User: The target is a helix-turn-helix protein from Hyphomicrobiales: MAGVNVVLGAQLKAARALAGWSQGDLAERSGVGRSTIRNFEAGQSTPQLANLQTLQRTLEAAGVEFTNGDAPGVRYLGPPRDTTA

The starting antibody Fv is: VH: QVQLQESGPGLVKPSETLSLTCTVSGYSDLSRFGYGWIRQPPGKGLEWIGSIYFGGKKKYNPSLKTRVTISVDTSKNQFSLKLSSVTAADTAVYYCARVGMTFSIPYGILYELFIIWGQGTMVTVSS VL: QSALTQPPSASGSPGQSVTISCTGTSSDFGVIYYVSWYQQHPGKAPKLMIYEASERNSGVPDRFSGSKSGNTASLTVSGLQAEDEADYYCSSTLSNGYHVFGGGTKLTVL

Modelled complex:
């Protein structure tokens, strides 16, 4: 998926857990529908690119990073970093 | 700016319990992070003692596991190490550190790294 | 013996490049792919330099770089400076979940 690093629902689920957020918390903070989040994490559908980008930015603001180097994953190093600079 | 500072007795008698505290300043929500203890005998390398993670899960170095307890007191922004039944071999500089994590989906492993370290405190085990 | 093996020493002259190796004792490539490198000056706490084999920590000069190949991770220090004289440790998490450090490499600047 061009322009995003979150390509698997399992990455989103892991990222939410690191942020300490429920699916509802992520929906509220991102503005992306809870059912969209639930279906993605369950492997039932892939959100539109704009929704993936929004989910990724929301979790990045909480200090989570999505990784796709040698393998898909998530990284949590601590307090939110300024990634918009 | 987040800072970690170890504190505790610098001298412990053999067979007693080594007890150290790490105080975290500059950030108030310890429950969102992992923390670890690492030691270094004089002139020797680093040895991981153990870590405590989000949700209270703990892992300990298997060579120390029966003697080690790590705990967190979020109300005091502190976490602690207890190492029982010490001998001269436990003489070392003890460091506390904040743990960063990388979770790999295909490997299913939570990989750790130590992002922020305290200054270290020397503990000597001697009669 | 540590699960991660480093040479005990390395040296170079100012301006040269030096590479320090960190070799796993198993075929677990995750151990090497998620290696971290720490720099420790005498009497000081270790400092995180590199994580995930090649990601440079914030504030670390770009003359420090990390790489991996097979069952070996490498730290390369280019443009060697006097203040680079220190001990360097690799570390990672094993597949059983336990964390280990390599034995350390003393880097001398000649």
């Amino acid at each position: 998926m061009a322009g995003v690093n979150v390509v698997l629902g399992a990455q989103l689920k892991a990222a939410r857990a690191l942020a300490g957020w429920s699916q509802g918390d992520l929906a509220e903070r991102s503005g992306v529908g809870r059912s969209t989040i639930r279906n993605f994490e369950a492997g039932q559908s892939t959100p539109q690119l704009a929704n993936l980008q929004t989910l990724q930015r929301t979790l990045e603001a909480a200090g989570v990073e999505f990784t796709n180097g040698d393998a898909p994953g998530v990284r949590y190093l601590g307090p939110p970093r300024d990634t918009t600079a | 700016q987040v800072q970690l500072q170890e504190s505790g007795p610098g001298l412990v008698k053999p067979s007693e319990t080594l007890s150290l505290t790490c105080t975290v300043s500059g950030y108030s929500d310890l429950s969102r992070f992992g923390y670890g203890w690492i030691r270094q005998p004089p002139g020797k390398g680093l040895e991981w003692i153990g870590s405590i993670y989000f949700g209270g899960k703990k892992k300990y170095n298997p060579s120390l596991k029966t003697r080690v307890t790590i705990s967190v007191d979020t109300s005091k922004n502190q976490f602690s190490l207890k190492l029982s039944s010490v001998t001269a071999a436990d003489t070392a500089v003890y460091y506390c550190a904040r743990v960063g994590m990388t979770f790999s989906i295909p490997y299913g492993i939570l990989y750790e790294l130590f992002i922020i370290w305290g200054q270290g405190t020397m503990v000597t085990v001697s009669s | 013996q540590s699960a991660l093996t480093q040479p005990p020493s390395a040296s170079g002259s100012p301006g040269q490049s030096v590479t320090i190796s960190c070799t796993g004792t198993s075929s677990d490539f995750g151990v090497i792919y998620y290696v971290s490198w720490y720099q420790q000056h005498p009497g000081k706490a270790p400092k995180l330099m590199i994580y995930e084999a090649s990601e440079r920590n914030s504030g670390v000069p770009d003359r420090f770089s990390g790489s991996k190949s097979g069952n070996t991770a490498s730290l390369t220090v280019s443009g060697l400076q006097a203040e680079d004289e220190a001990d360097y440790y690799c570390s990672s998490t094993l597949s059983n979940g336990y964390h280990v450090f390599g034995g350390g490499t003393k880097l001398t600047v000649l």

Where do they meet?

Model: HC CDR-H3 pairs its backbone with target Pro72, Val74 and Tyr76 and packs against the helix bearing Ala14 and Leu18. HC CDR-H1 covers Gly78 and Pro79, while the LC forms salt bridges with Asp70 and Arg75. All structures and binding effects here, however plausible, are computed rather than measured.

Binder residues carry HC (heavy chain) or LC (light chain), and unprefixed residues are the target's. Numbering is sequential along each chain. Each candidate is compared with the template, the best design so far.

User: What does lysine in place of LC Tyr33 do?

Model: It is predicted to be neutral, so the template stays. This CDR-L1 position trades a glancing contact with Asp70 for a salt bridge, whose benefit may be offset by the cost of shedding water.

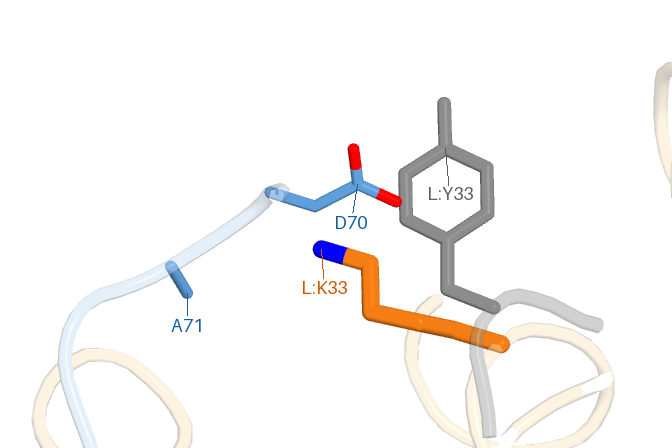
Lysine (orange) in place of LC Tyr33 (gray), with target Asp70 and Ala71 (blue). These views use one predicted model apiece and draw its polar contacts as dashes; the text counts only contacts that most of the models share.

User: And lysine in place of HC Leu30?

Model: Predicted affinity increases, and this becomes the template. Neither CDR-H1 residue holds a steady target contact, but HC Arg98 gains a hydrogen bond to the Leu77 backbone, suggesting an indirect effect.

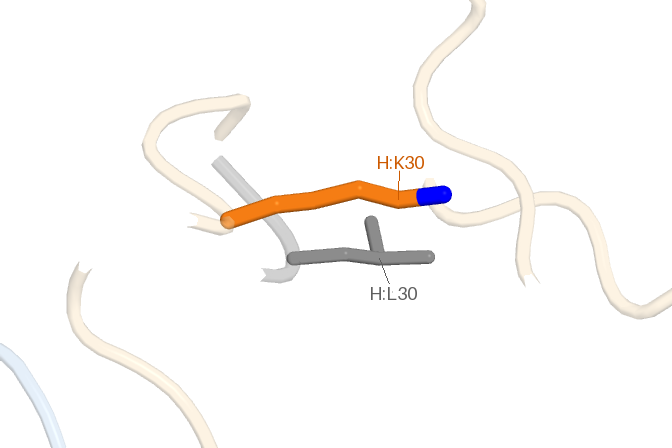
Lysine in place of HC Leu30, with no target residue nearby.

User: Lysine in place of LC Glu55?

Model: The modelled interaction gets weaker, and the edit is dropped. In CDR-L2, glutamate only grazes Arg75, whereas lysine rests against it, bringing like charges together. LC Lys68 also loses its salt bridge with Asp70.

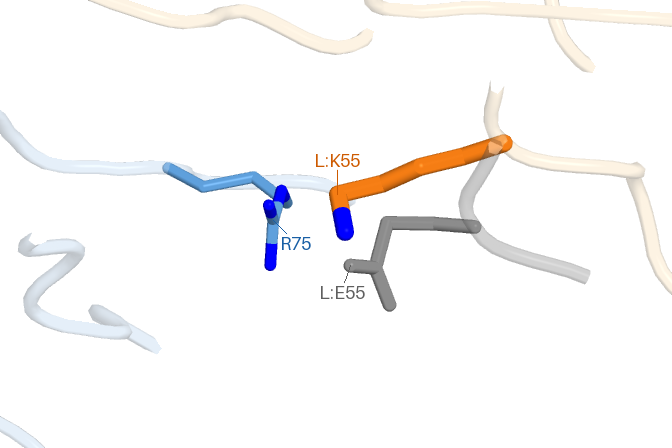
Lysine in place of LC Glu55, beside Arg75.

User: Tryptophan in place of HC Leu113?

Model: Predicted affinity decreases sharply, so leucine stays. The larger CDR-H3 side chain keeps Leu77 and reaches Arg75, but HC Arg32 loses a hydrogen bond to Tyr76, and HC Phe33 leaves Gly78 and Pro79. In this template, the bulk may unsettle CDR-H1.

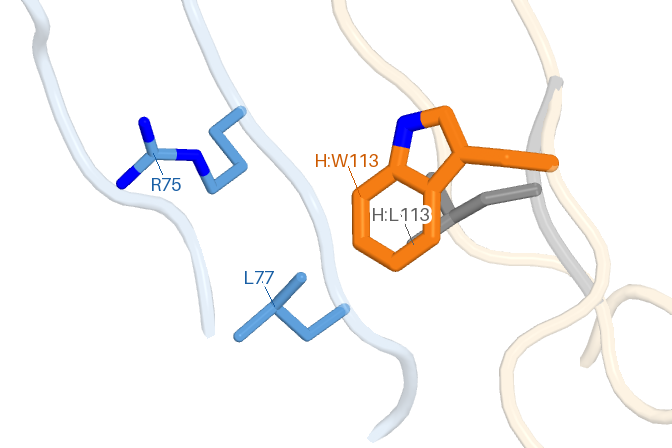
Tryptophan in place of HC Leu113, with Arg75 and Leu77.

User: What about glycine in place of HC Arg32, tryptophan of HC Phe33, lysine of HC Gly100 and methionine of LC Glu55?

Model: The set is predicted to be strongly deleterious and is discarded. No reliable bound arrangement emerges. Removing HC Arg32, which hydrogen-bonds to Ala62 and Tyr76, may contribute, but no edit is isolated.

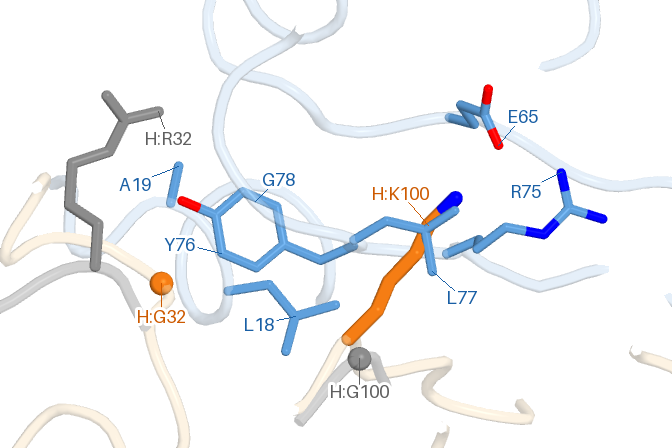
Glycine in place of HC Arg32 and lysine of HC Gly100, overlaid on the template's pose near Leu18, Tyr76 and Leu77.

User: Leucine in place of HC Ile105?

Model: The modelled interface deteriorates, so isoleucine remains. Leucine at this CDR-H3 position keeps Ala10 and Pro72 packing but loses Gln11 and the backbone hydrogen bond with Pro72. A new contact between HC Phe54 and Ala19 apparently cannot compensate.

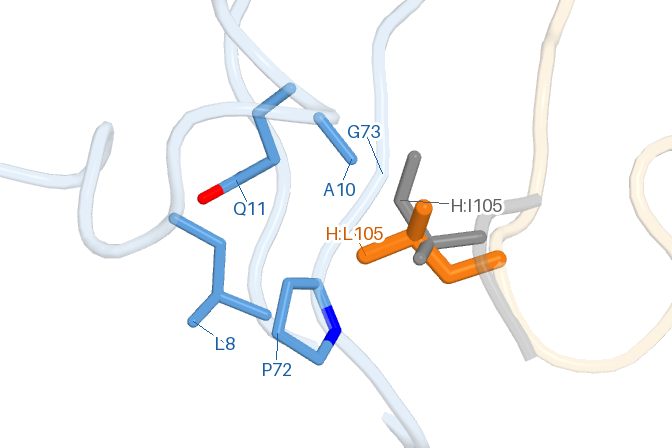
Leucine in place of HC Ile105, with Ala10, Gln11 and Pro72.

User: Serine in place of HC Phe54?

Model: Predicted affinity decreases, and the template stands. The CDR-H2 ring lies against Leu18, a hydrophobic contact that small, polar serine does not replace. HC Phe33 also loses Gly78.

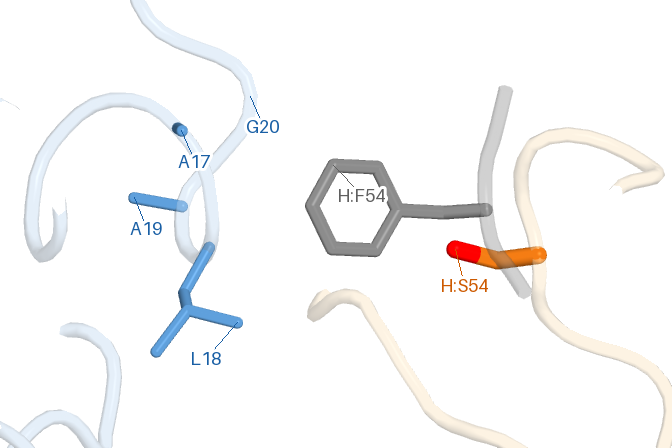
Serine in place of HC Phe54, near Ala17, Leu18 and Ala19.

User: Isoleucine in place of HC Gly100, serine of HC Thr102, leucine of HC Phe103 and serine of HC Pro106?

Model: The modelled interaction gets much weaker, and none is kept. The candidate cannot be placed confidently on the target. In the template, HC Phe103 meets Ala14 and Val74, and HC Pro106 meets Ala71 and Pro72, so the edits together may disrupt CDR-H3's fit.

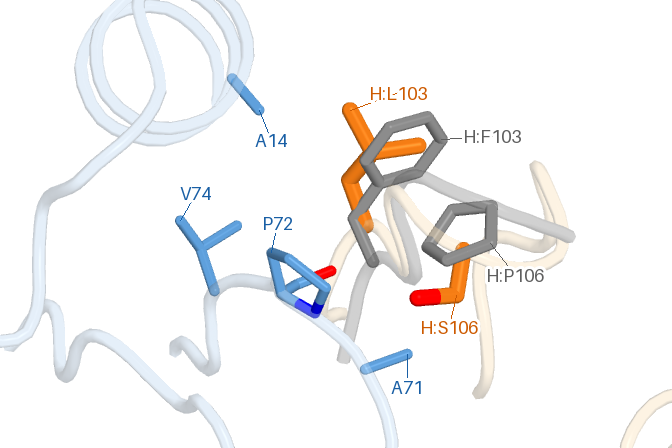
Leucine in place of HC Phe103 and serine of HC Pro106, overlaid on the template's pose near Ala14, Ala71, Pro72 and Val74.

User: Leucine in place of HC Phe33, phenylalanine of both HC Gly34 and HC Thr102, and lysine of LC Glu55?

Model: The modelled interface improves, and all four enter the template. HC Phe34 reaches Tyr76 where glycine had no steady contact, HC Phe102 lies against Arg75 where threonine only brushed it, and HC Leu33 keeps Pro79 but not Gly78. HC Ile105 gains Leu8, and LC Tyr33 gains Ala71.

LC Lys55 again puts its charge near Arg75, and the Asp70 salt bridge goes, along with an HC Arg32 hydrogen bond to Tyr76 and LC Tyr51's contact with Arg75. The added packing plausibly outweighs these costs, though no single edit can be credited.

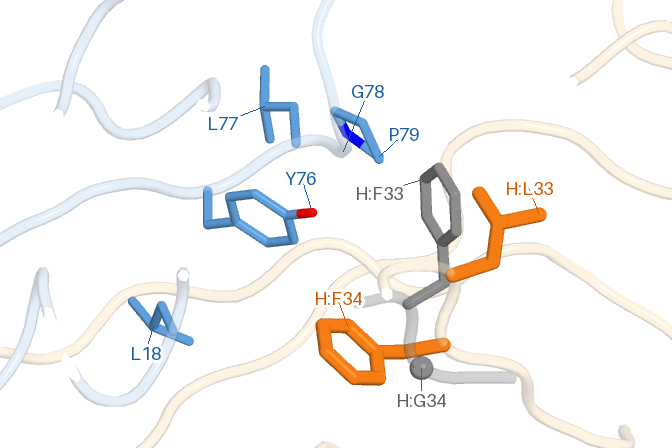
Leucine in place of HC Phe33 and phenylalanine of HC Gly34, with Leu18, Tyr76 and Pro79.

User: Asparagine in place of HC Ser31?

Model: It is predicted to be deleterious and is dropped. Neither residue steadily touches the target, yet HC Arg32 loses Pro79 and HC Arg98 loses its bond to Leu77, perhaps because CDR-H1 shifts.

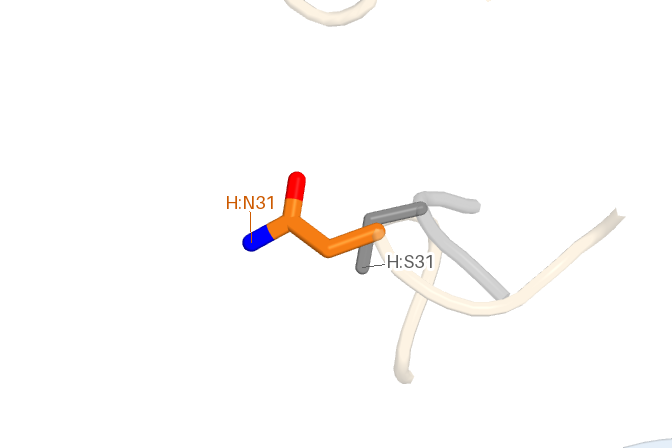
Asparagine in place of HC Ser31, with no target residue nearby.

User: Tryptophan in place of HC Tyr35, threonine of HC Lys58, and leucine of both HC Phe102 and HC Ile105?

Model: Predicted affinity decreases, leaving the template unchanged. The first two positions remain off the interface, HC Leu102 retains Arg75, and HC Leu105 loses Gln11. Packing reshuffles elsewhere: HC Phe54 trades Ala17 and Leu18 for Gly20, HC Leu110 gains Leu18, and HC Pro106 loses Pro72. The edits' shares cannot be separated.

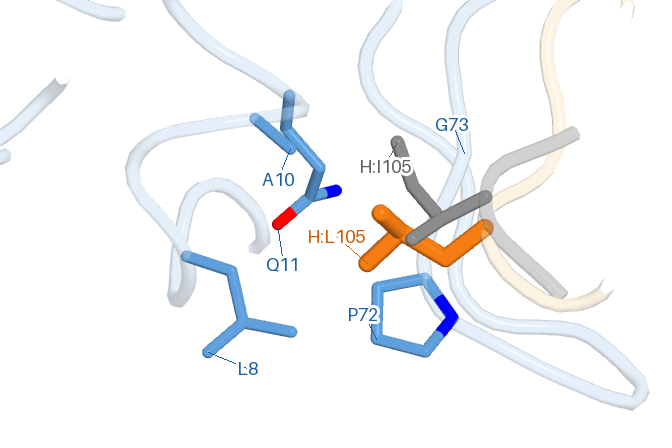
Leucine in place of HC Ile105, with Leu8, Ala10, Gln11 and Pro72.

User: Tyrosine in place of both HC Arg32 and HC Gly100, leucine of HC Phe54 and glycine of HC Pro106?

Model: The modelled interface deteriorates severely, and the set is discarded. With no dependable pose, the cause is unclear, though the replaced residues had contacts across the site, including Leu18, Ala62, Pro72 and Tyr76.

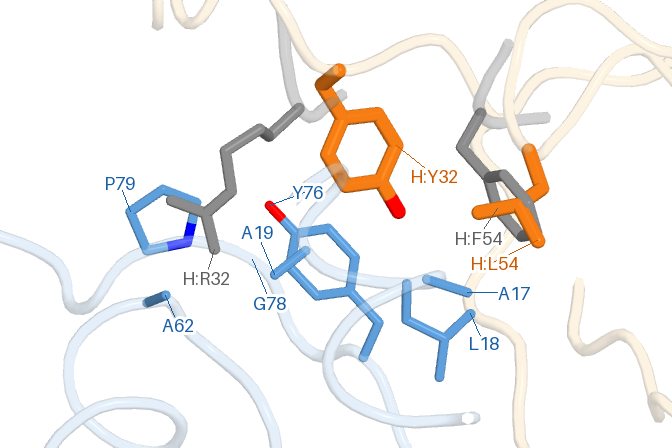
Tyrosine in place of HC Arg32 and leucine of HC Phe54, overlaid on the template's pose near Leu18, Ala62 and Tyr76.

User: Tryptophan in place of HC Leu113, on the current template?

Model: Here it is predicted to be beneficial, and it is carried forward. Tryptophan sits against Leu77 as leucine did, while HC Phe102 spreads onto Thr67, Gly73 and Val74, and LC Tyr33 loses Ala71. The reversal suggests that tryptophan depends on the four-edit set adopted in between.

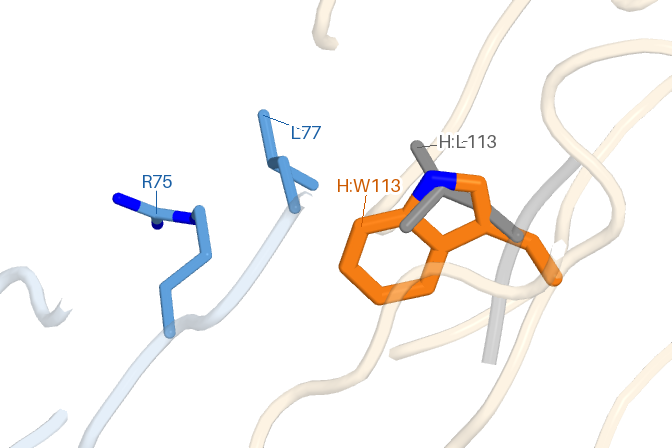
Tryptophan in place of HC Leu113, beside Arg75 and Leu77.

User: Leucine in place of HC Ile105, on this template?

Model: The modelled interaction gets weaker, so isoleucine stays. The contacts are unchanged and do not explain it. Isoleucine's branching next to the backbone may better suit this extended stretch.

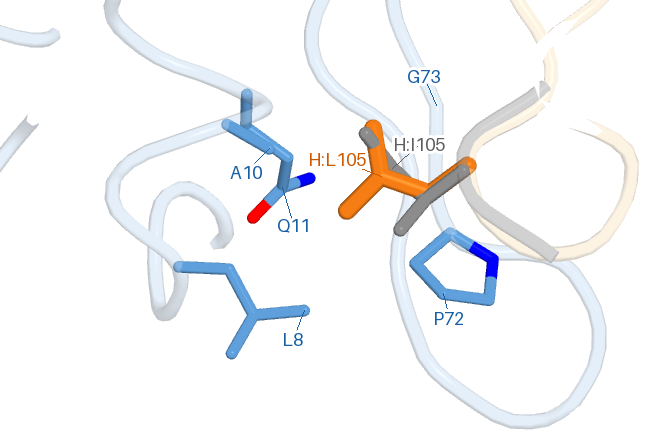
Leucine in place of HC Ile105, among Leu8, Ala10, Gln11 and Pro72.

User: Glycine in place of HC Ser104?

Model: Predicted affinity decreases greatly, and serine is retained. Serine skims Pro72, and glycine skims Pro72 and Gly73, which explains little. Glycine's flexibility may loosen CDR-H3 between two backbone-paired residues.

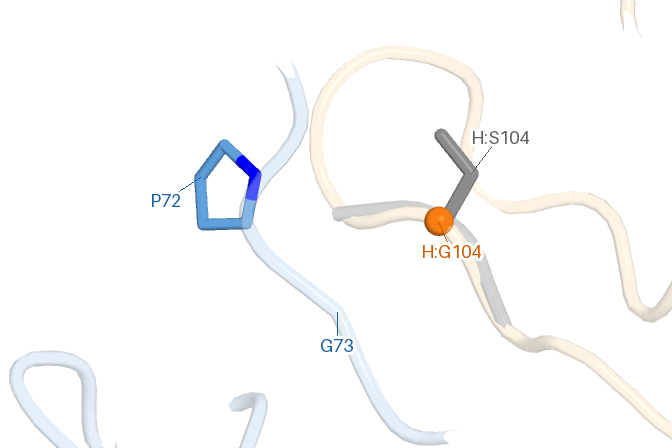
Glycine in place of HC Ser104, near Pro72 and Gly73.

User: Tryptophan in place of HC Tyr27, lysine of HC Arg32, isoleucine of HC Phe103 and proline of HC Ile115?

Model: Together they are predicted to be highly deleterious, and none is adopted. HC Trp27 touches Gly78 and Pro79 without tyrosine's hydrogen bond, and HC Lys32 meets Ala19 and Tyr76 without arginine's hydrogen bonds. HC Ile103 swaps Ala14 for Leu18, and HC Pro115 loses Leu77. Any of these could contribute.

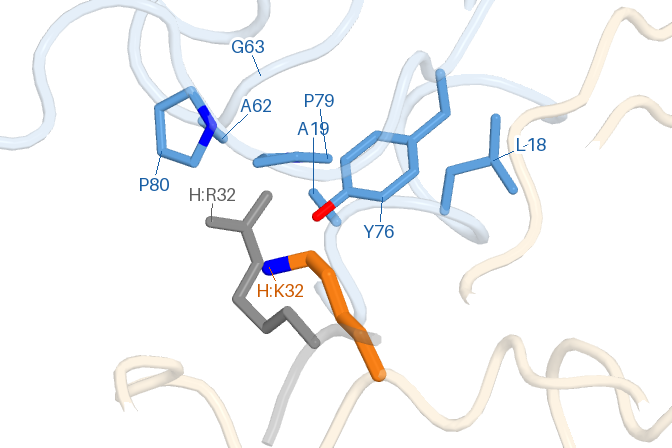
Lysine in place of HC Arg32, with Ala19, Ala62, Tyr76 and Pro79.

User: Leucine in place of HC Tyr27?

Model: Predicted affinity is about unchanged, and the template stays. This CDR-H1 position gives up its packing and hydrogen bond with Pro79, and HC Arg32 loses Pro79 too, suggesting that these contacts are dispensable.

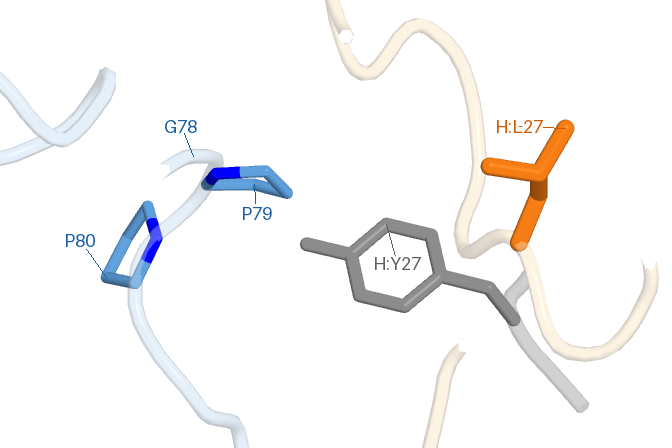
Leucine in place of HC Tyr27, near Gly78, Pro79 and Pro80.

User: Valine in place of HC Met101?

Model: The modelled interaction gets stronger, and valine joins the template. It preserves methionine's Leu18 contact and backbone bond with Tyr76 and adds packing against Tyr76, while HC Phe34 gains Leu18. Compact, strand-favoring valine may let this hydrophobic cluster close more snugly.

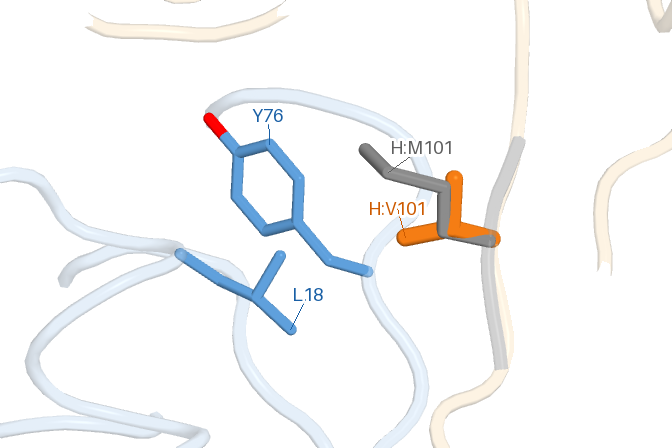
Valine in place of HC Met101, with Leu18 and Tyr76.

User: Which design is best overall, and what does this target want?

Model: The best, with far higher predicted affinity than the start, is: VH: QVQLQESGPGLVKPSETLSLTCTVSGYSDKSRLFYGWIRQPPGKGLEWIGSIYFGGKKKYNPSLKTRVTISVDTSKNQFSLKLSSVTAADTAVYYCARVGVFFSIPYGILYEWFIIWGQGTMVTVSS VL: QSALTQPPSASGSPGQSVTISCTGTSSDFGVIYYVSWYQQHPGKAPKLMIYEASKRNSGVPDRFSGSKSGNTASLTVSGLQAEDEADYYCSSTLSNGYHVFGGGTKLTVL

It carries HC Lys30, HC Leu33, HC Phe34, HC Val101, HC Phe102, HC Trp113 and LC Lys55.

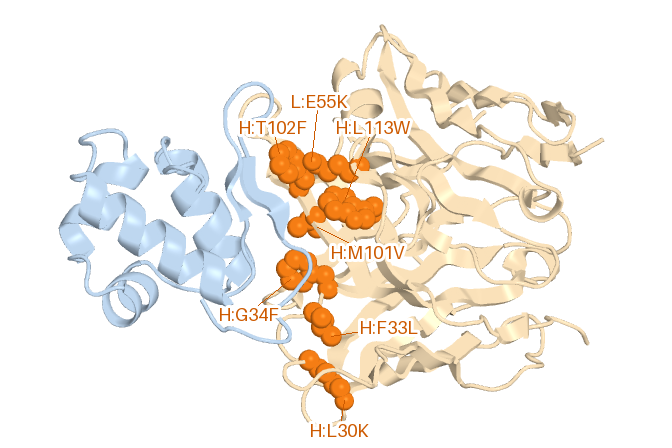
The final complex, with the target pale blue, the binder pale orange and side chains that differ from the start as orange spheres.

The predictions favor a CDR-H3 that pairs its backbone with Pro72, Val74 and Tyr76 and presents hydrophobic side chains: beta-branched HC Val101 at Leu18 and Tyr76, HC Ile105 at Ala10 and Gln11, and aromatic HC Phe102 and HC Phe103 at Arg75 and Ala14. Around it, they favor rings at HC Phe34 and HC Phe54, hydrogen bonds from HC Arg32, and cover for Leu77 from HC Ile115 and HC Trp113, the latter only in the remodelled setting. Support for HC positions 32, 34, 102, 103 and 115 rests on contacts and combined edits.

They disfavor leucine at HC 105, glycine at HC 104, serine at HC 54, asparagine at HC 31 and lysine alone at LC 55. Every candidate that enlarges HC Gly100 also lacks a reliable pose, though always alongside other edits.